Target, a ferric iron ABC transporter protein from Gammaproteobacteria (possibly one domain of it): MSRTLTVKDLTCKYEDQVVLESLSLKVKKGEIVCLLGASGCGKTTLLKAISGLLPLSAGRIKLNGNVIDDGKHWTPPEQRNIGMIFQDYALFPHLTVAENICFGIRDLAKEVQKERVEQMLEMVHLQDLGDRYPHQLSGGQQQRVAIARSLAYKPDLLLLDEPFSNIDTQVRHKLISQIRDIFKKRVLRRSL
Starting binder, a 63-residue minibinder: MSFEEEQIKEMEEIVEEYKKVSDEDEKEKIRNRLDRLYLTLIYFFGIDEKYYKAYKKAEREVR

Modelled complex:
């Protein structure tokens, strides 16, 4: 079985109240998970648990075959290689678009950072805006910068919560297709 | 202490790890872990004053 994420029999509490009970979820390699439903505490609780910001009462979470939480072992959030795209996408106001995008890859060689930023800007259709600051962008442009930032470090899993509300329909569809192709290519490479 | 507040301690542990390493490539990877942790916190909490102060303190110590 080829799976990026496996959640098995997950139970989570928030302030001693069970919010998720015996939840199981499987995501195959190359799939994008979009969480659907009202803005309830259950969806956010699941996202926090997968991201490492909420303890499990029961169950386990695996990422790429590795246990990241089973109540005994817990992988810190910064080591989970998870990208997130939320409607509230706080950009760093004192950094340019390019600096926001490369924030999570500053350990890479400078030429690799520059190439990655250029690739991400092209993908989100902001090619000429790398030197701009967030306040110089529309809300839809800011959301696309946040998307680029989440993708720049090539996450193993991408979590989406109402991710494209500020982006017009045609741009949204093209962007979703491009994101899907990125994750499909990664799966195909492993098959080799 | 909540798991969210434990992330300030995780930043401090990353700084202590940085101080033990002399290899420049490993230092950059540890610094990047700090940046990645802060990105995770921003996605869930936005720019929160408590986490921002902790991050800026840790950032100065891993220069």
């Amino acid at each position: 079985m080829s799976r990026t994420l496996t959640v098995k029999d997950l139970t989570c509490k928030y302030e001693d109240q069970v919010v998720l009970e015996s939840l199981s979820l499987k995501v195959k390699k190359g799939e994008i998970v979009c969480l659907l439903g009202a803005s309830g505490c259950g969806k956010t609780t699941l996202l926090k648990a997968i991201s490492g910001l909420l303890p499990l009462s029961a169950g386990r979470i695996k990422l790429n075959g590795n246990v990241i939480d089973d109540g005994k072992h817990w992988t810190p959030p910064e080591q989970r290689n998870i990208g997130m795209i939320f409607q509230d996408y706080a950009l760093f106001p004192h950094l340019t678009v390019a600096e926001n995008i490369c924030f999570g890859i500053r350990d890479l060689a400078k030429e690799v950072q520059k190439e990655r930023v250029e690739q991400m800007l092209e993908m989100v259709h902001l090619q000429d805006l790398g030197d701009r600051y967030p306040h110089q962008l529309s809300g839809g442009q800011q959301q696309r910068v946040a998307i680029a930032r989440s993708l720049a470090y090539k996450p193993d899993l991408l979590l989406l919560d109402e991710p494209f509300s500020n982006i017009d329909t045609q741009v949204r569809h093209k962007l979703i297709s491009q994101i899907r192709d990125i994750f499909k290519k990664r799966v195909l490479r492993r098959s080799l | 202490m909540s798991f969210e507040e434990e992330q300030i301690k995780e930043m401090e542990e990353i700084v202590e790890e940085y101080k033990k390493v002399s290899d420049e490539d490993e230092k950059e990877k540890i610094r990047n872990r700090l940046d990645r942790l802060y990105l995770t916190l921003i996605y869930f909490f936005g720019i929160d004053e408590k986490y921002y102060k902790a991050y800026k303190k840790a950032e100065r110590e891993v220069r």

ABC transporters use ATP to move substrates across membranes. The binder's helices 1 and 2 supplied most of the interface, with a smaller share from helix 3. On the target, the site combined a greasy patch (Leu47, Leu53, Met84, Phe86), an acidic spot at Glu78 beside Pro76 and Pro77, and a loop region running from Phe103 to Asp107, with Phe92 nearby. Lys48, Arg106 and Arg149 added positive charge.

Both the structures and the outcomes below were computed by a prediction model, not measured, and real binding may differ. Each step changed the template, meaning the best design so far.

## Step 1: E4R + I14Q

Both mutations fell in helix 1. In the template, the binder's Glu4 formed a salt bridge with the target's Lys48, and Ile14 rested against the target's Glu78.

The pair was predicted to weaken binding severely, so the template stayed as it was. The model no longer placed the binder dependably, which leaves no new contacts to interpret. A likely factor is charge: Arg4 would have brought a second positive group towards Lys48. The share owed to I14Q cannot be separated.

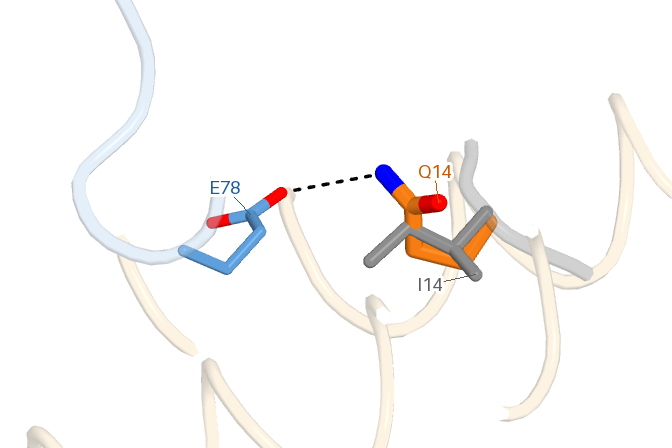
I14Q in close-up, with the old side chain in gray, the new one in orange and the target's Glu78 in blue. Here and below, any dashes link polar atoms that lie close in one sampled model; a bond that most other predictions lack is treated as absent in the text.

## Step 2: R33Y + R36E

These helix 2 residues both faced the target's Glu78. Arg33 held it in a salt bridge. Arg36 lay against Glu78 and Tyr153, and hydrogen-bonded to Asn81 and to the backbone of Gly104.

The change was predicted to destabilize the complex by a wide margin, and it was not kept. Again no reliable placement emerged. The probable reason is that the two mutations together removed two positive charges near Glu78 and added a negative one.

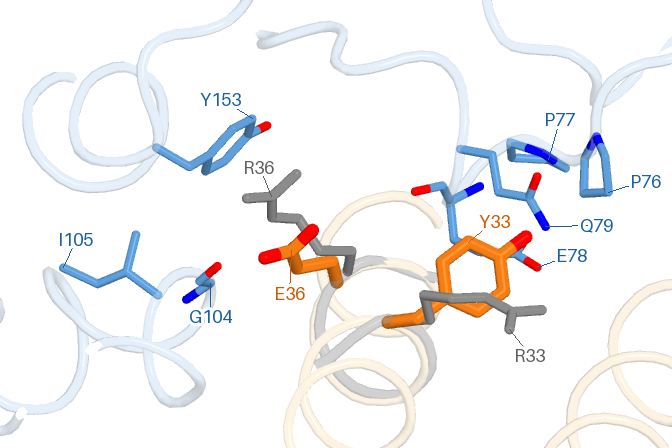
R33Y and R36E laid onto the template's pose, with target residues Pro76, Pro77, Glu78, Gln79, Gly104, Ile105 and Tyr153.

## Step 3: E10R + Y52M

Glu10, in helix 1, touched the target's Pro76 and Glu78, placing two negative charges close together. Tyr52, in helix 3, had no steady contact with the target.

This step was predicted to strengthen binding, and both mutations entered the template. Arg10 kept its contact with Pro76 and formed a salt bridge with Glu78, while Met52 still had no steady partner. Replacing a like-charge pair with an opposite-charge pair probably helped, though the two mutations were not tested apart.

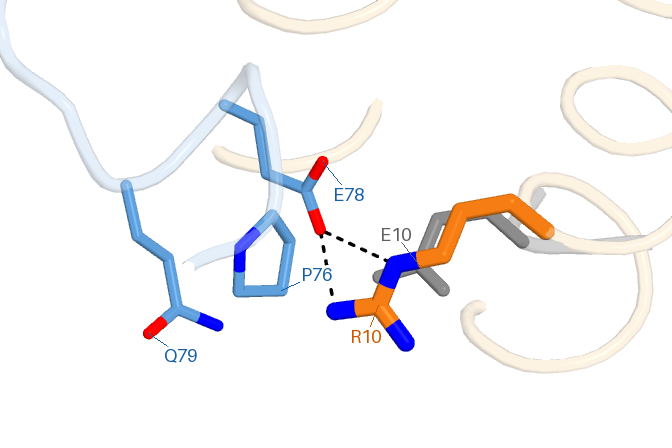
E10R in close-up, with target residues Pro76, Glu78 and Gln79.

## Step 4: F3L + R10L + R36E

Phe3, in helix 1, covered the target's Gly52, Leu53, Leu54 and Pro55. Arg10 had its new salt bridge with Glu78, and Arg36 touched Glu78, Tyr153 and the backbone of Gly104.

The triple change was expected to weaken binding drastically, so the template was left alone. The binder's position could not be predicted with confidence. Losing positive charge at 10 and 36 beside Glu78 is a plausible cause, but the effect of F3L stays hidden.

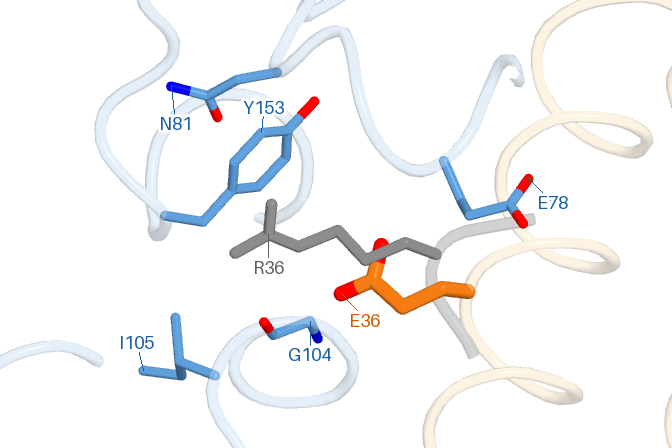
R36E in close-up, with target residues Glu78, Asn81, Gly104, Ile105 and Tyr153.

## Step 5: R10E + Y43I + F44V

R10E undid the change at position 10 from step 3. In helix 2, Tyr43 lay on the target's Met84 and Phe86 and hydrogen-bonded to Ser150. Its neighbor Phe44 filled the patch formed by Leu47, Lys48, Ser51, Leu53, Met84 and Phe86.

The complex was predicted to be destabilized, and the template did not change. Glu10 sat close to the like-charged Glu78 once more. Ile43 kept Met84 and Phe86 but lost Ser150, and Val44 no longer reached Leu47 or Ser51. The binder's Phe45 gained contact with Leu53. Renewed repulsion at Glu78 may have contributed, alongside the smaller side chains.

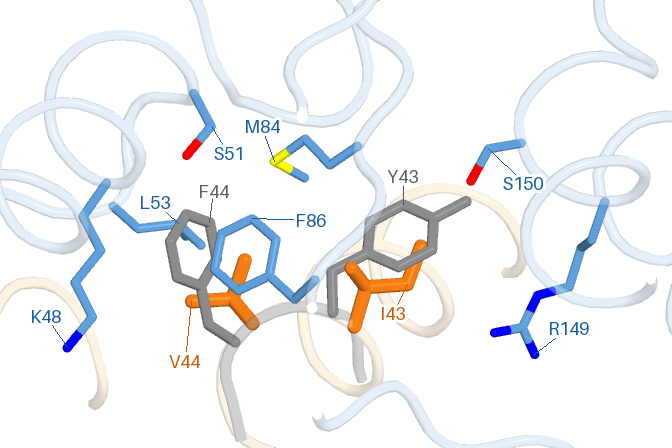
Y43I and F44V in close-up, with target residues Lys48, Ser51, Leu53, Met84, Phe86, Arg149 and Ser150.

## Step 6: F3V + R33N + Y55G

Phe3 covered target residues Gly52 to Pro55, and Arg33 paired with Glu78. In helix 3, Tyr55 lay against the target's Phe103 and hydrogen-bonded to Arg106.

Together these mutations were predicted to weaken binding, and none was carried forward. Val3 kept only Leu53, Asn33 still touched Glu78 but without a salt bridge, and Gly55 met nothing steadily. New contacts from Phe45 to Leu53, Met52 to Phe92 and Lys56 to His94 did not make up for this. All three replacements were smaller, which probably left parts of the target less covered.

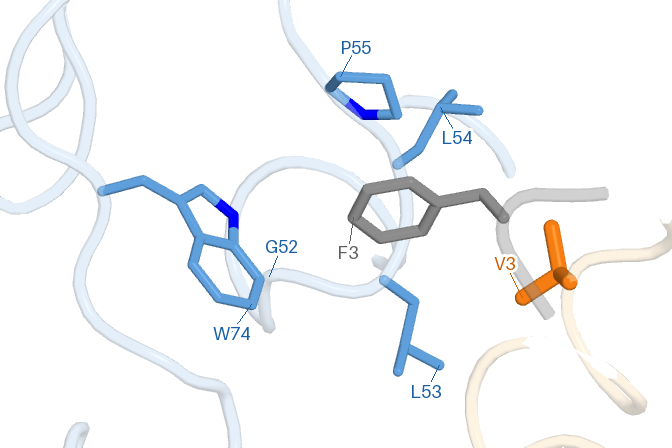
F3V in close-up, with target residues Gly52, Leu53, Leu54, Pro55 and Trp74.

## Step 7: E28I + D35N + Y38L

All three positions were in helix 2. Glu28 only grazed the target's Arg106 and Asp107. Asp35 touched Phe103 and formed a salt bridge with Arg106, and Tyr38 lay on Phe92 and Phe103.

The combination was predicted to stabilize the complex, and it became the new template. Ile28 settled against Asp107. Asn35 gave up the salt bridge but hydrogen-bonded to the backbone of Phe103, and Leu38 kept both aromatic partners. Elsewhere, Asn32 gained a hydrogen bond to the backbone of Arg106, while Tyr55 lost its own bond to that residue. Removing the negative charge of Glu28 near Asp107 may have helped, but no single mutation can take the credit.

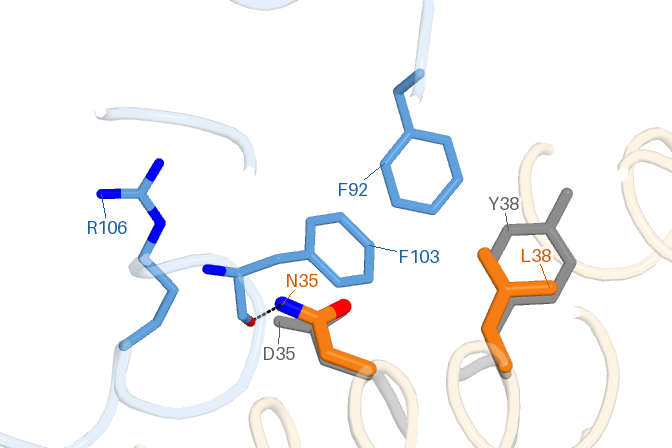
D35N and Y38L in close-up, with target residues Phe92, Phe103 and Arg106.

## Step 8: R10I + L39M

In this template, Arg10 touched the target's Trp74 and Pro77. Leu39, in helix 2, lay among Phe92, Phe103 and Arg149.

The outcome was a predicted weakening of binding, so the template was retained. Ile10 made only fleeting contact with Trp74, Pro77 and Glu78. Met39 exchanged Phe92 for Tyr153, and Phe3 and Gln7 picked up contacts with the leucine and proline surface nearby. Isoleucine is shorter than arginine and carries no charge to offer Glu78, which may explain part of the loss.

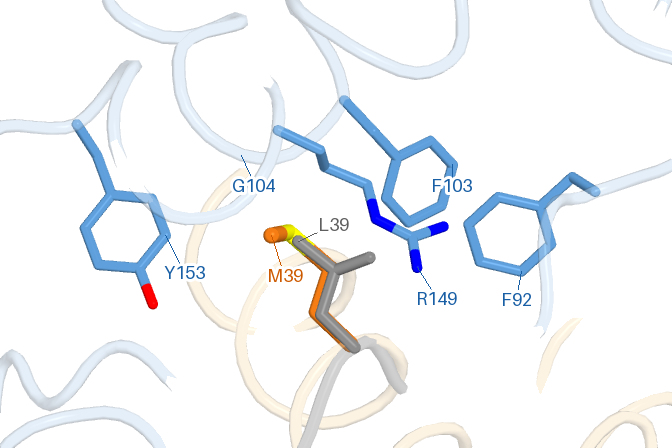
L39M in close-up, with target residues Phe92, Phe103, Gly104, Arg149 and Tyr153.

## Step 9: E6R + Y43P + I47L

Glu6, in helix 1, had no steady contact. Tyr43 touched the target's Met84 and hydrogen-bonded to Ser150. Ile47, in the loop after helix 2, lay on Ala90 and Phe92.

This trio was predicted to strengthen binding and was taken into the template. Arg6 reached Trp74, Pro43 touched Met84 and Phe86 without the bond to Ser150, and Leu47 kept both of its partners. Arg10 also regained its salt bridge with Glu78. The longer reach of Arg6 is one likely contributor, but the three effects were not separated.

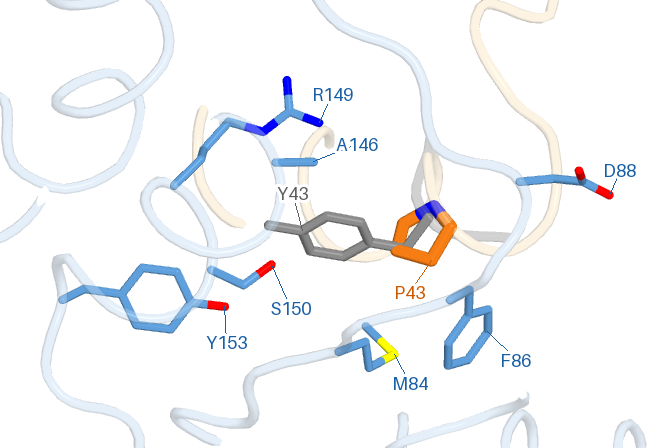
Y43P in close-up, with target residues Met84, Phe86, Asp88, Ala146, Arg149, Ser150 and Tyr153.

## Step 10: I14T + L38T

Ile14 rested against the target's Glu78, and Leu38 lay on Phe92 and Phe103.

The two threonines were predicted to destabilize the complex greatly, and the template remained in place. Thr14 lost its steady contact, whereas Thr38 still touched both phenylalanines. Contacts from Phe3 to Leu54, Arg10 to Pro76 and Thr40 to Met84 also disappeared. Threonine is smaller and more polar than either original residue, a poorer match for greasy surface, but the contacts alone do not account for so large a drop.

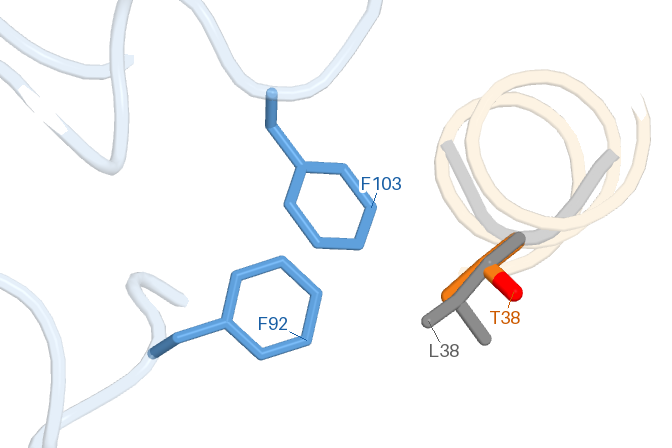
L38T in close-up, with target residues Phe92 and Phe103.

## Step 11: R6N + L41Y + F44L

Arg6 touched the target's Trp74, and Leu41, in helix 2, touched Leu53. Phe44 filled the pocket lined by Thr44, Leu47, Lys48, Leu53, Met84 and Phe86.

Binding was predicted to weaken, and the template was unchanged. Asn6 had no steady partner, and Tyr41 merely brushed Leu53. Leu44 kept every partner except the target's Thr44, and Met52 lost Phe92. Asparagine is probably too short to replace arginine at Trp74, though that is only one of three changes.

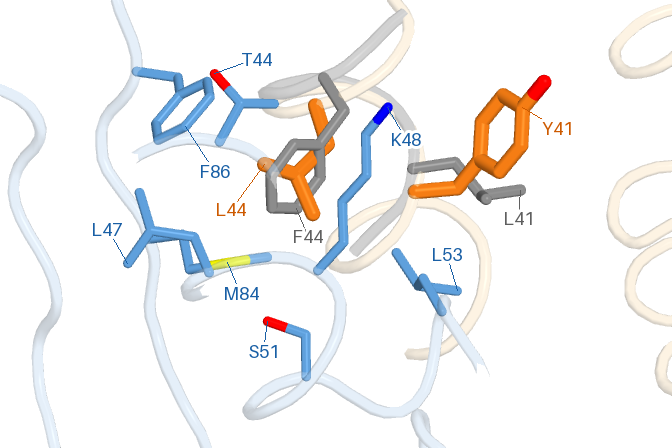
L41Y and F44L in close-up, with target residues Thr44, Leu47, Lys48, Ser51, Leu53, Met84 and Phe86.

## Step 12: K29H + P43W + Y55L

Lys29, in helix 2, made slight contact with the target's Asp107. Pro43 lay on Met84 and Phe86, and Tyr55 on Phe103.

The model expected much weaker binding, and the mutations were dropped. Trp43 actually gained contacts, touching Met84, Ile85, Phe86 and Tyr89 and hydrogen-bonding to the backbone of Met84. His29 and Leu55, however, had no steady partners, and Ile14 lost Glu78. Losing the aromatic contact of Tyr55 with Phe103 may have mattered, but the contacts do not explain the full size of the drop.

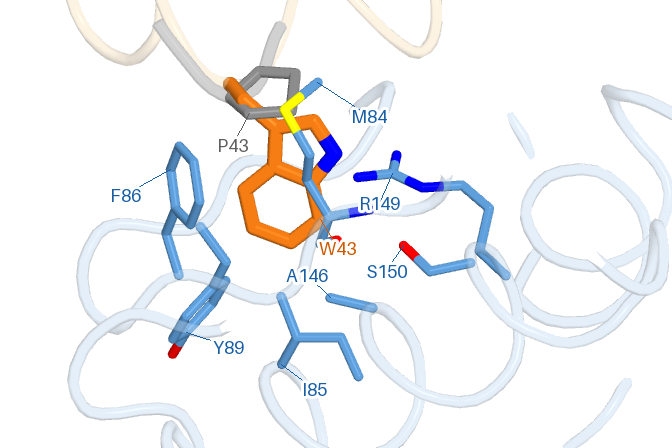
P43W in close-up, with target residues Met84, Ile85, Phe86, Tyr89, Ala146, Arg149 and Ser150.

## Step 13: I28Y + L37Y

Ile28 lay against the target's Asp107, and Leu37, also in helix 2, against Pro77.

Predicted binding was essentially unchanged, so the template stayed. Tyr28 had only a light touch on Asp107, while Tyr37 reached Leu53, Pro77 and Glu78. The broader contact of the larger Tyr37 may have offset the weaker one at 28.

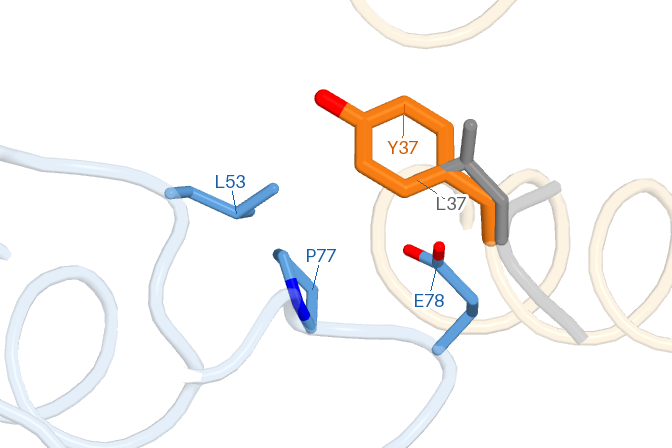
L37Y in close-up, with target residues Leu53, Pro77 and Glu78.

## Step 14: N32H + M52L

Asn32, in helix 2, hydrogen-bonded to the backbones of the target's Gly104 and Arg106 and to Asp107, and also touched Ile105. Met52 lay on Phe92.

This pair was predicted to weaken binding, and the template was not altered. His32 kept the bonds to Gly104 and Asp107 but lost the one to Arg106, along with Ile105. Leu52 no longer met Phe92 steadily. The bulkier histidine perhaps fitted this loop less well than asparagine.

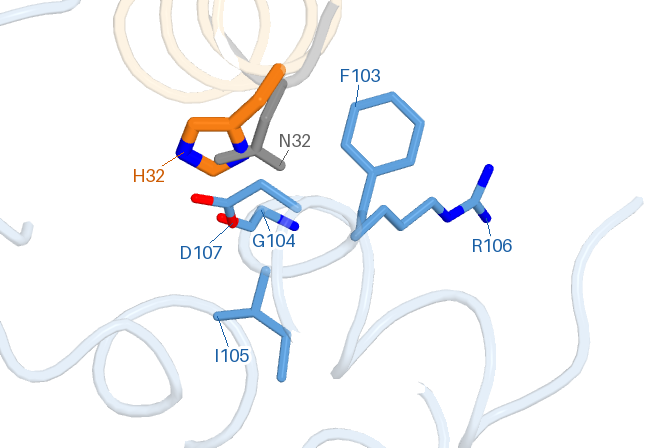
N32H in close-up, with target residues Phe103, Gly104, Ile105, Arg106 and Asp107.

## Step 15: K29E + R36N + I42E

Lys29 grazed the target's Asp107. Arg36 touched Glu78, Gly104 and Tyr153 and hydrogen-bonded to Asn81, and Ile42, in helix 2, lay on Ala90 and Phe92.

The complex was predicted to be strongly destabilized, and nothing was carried forward. Glu29 still only grazed Asp107, and Asn36 kept Glu78 alone. Glu42 formed a salt bridge with Arg149 and a hydrogen bond to the backbone of Ala90, but lost Phe92. Arg33 also lost its salt bridge with Glu78. The shorter, uncharged Asn36 probably could not replace arginine beside Glu78.

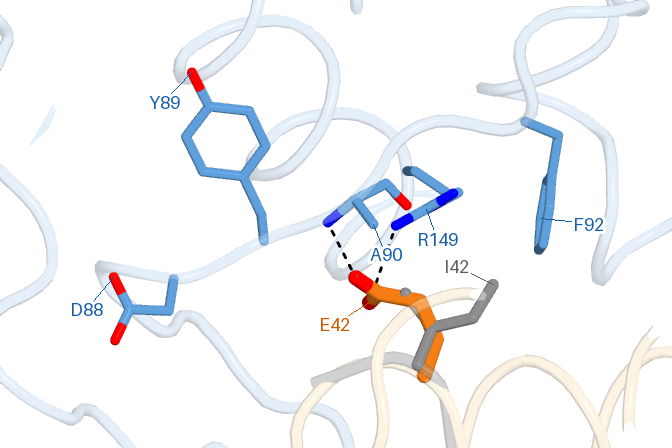
I42E in close-up, with target residues Asp88, Tyr89, Ala90, Phe92 and Arg149.

## Step 16: F3W + Y55R

Phe3 touched the target's Leu53 and Leu54, and Tyr55 touched Phe103.

Binding was predicted to weaken, and the template was kept. Trp3 held both leucines and added Lys48, but Arg55 only skimmed Phe92. Contacts from Leu38 to Phe92, Thr40 to Met84 and Leu47 to Ala90 were lost. Replacing an aromatic side chain with a charged one beside Phe103 is a likely part of the cause.

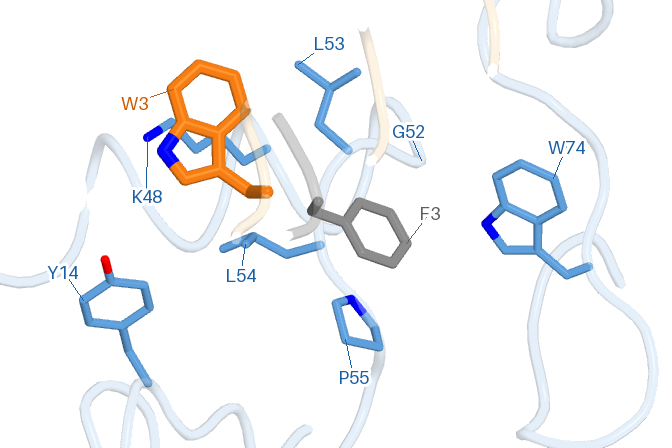
F3W in close-up, with target residues Tyr14, Lys48, Gly52, Leu53, Leu54, Pro55 and Trp74.

## The best design

The template from step 9 was the overall best, and its predicted binding was far stronger than that of the starting design. It carried E6R, E10R, E28I, D35N, Y38L, Y43P, I47L and Y52M.

Best binder: MSFEERQIKRMEEIVEEYKKVSDEDEKIKIRNRLNRLLLTLIPFFGLDEKYMKAYKKAEREVR

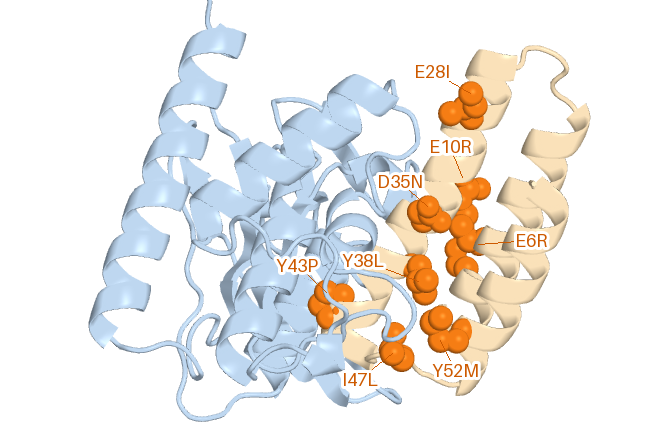
The whole final complex, with the target in pale blue, the binder in pale orange and the side chains that differ from the start as orange spheres.

## What this target wants from a binder

The predictions favored positive charge around the target's Glu78. Arginine at binder positions 10, 33 and 36 suited it, and every replacement tried there, whether acidic, uncharged or greasy, came with a predicted loss. Those replacements always had company, so the size of each effect is uncertain. Acidic residues facing Glu78 are best avoided.

The greasy patch around Leu53, Met84 and Phe86 favored Phe44, with Phe3 covering Leu53 and Leu54. Smaller side chains at either position, and the larger tryptophan at 3, appeared only in steps predicted to be worse. At 43, proline was in the best design, and a wider tryptophan contact brought no predicted gain.

Near Phe92 and Phe103, the predictions favored Leu38, Ile42 and an aromatic Tyr55. Glycine, leucine and arginine at 55 all lost Phe103. Asparagine at 32 and 35 suited the loop backbone from Phe103 to Arg106. Position 28 seemed more tolerant, since tyrosine there, paired with L37Y, made little predicted difference.

At the edges, the predictions favored Ile14 over polar replacements, Glu4 opposite Lys48, and Arg6 near Trp74, each with the same caution about combined mutations. More contacts did not guarantee a better prediction, so a new contact is worth weighing against those lost elsewhere.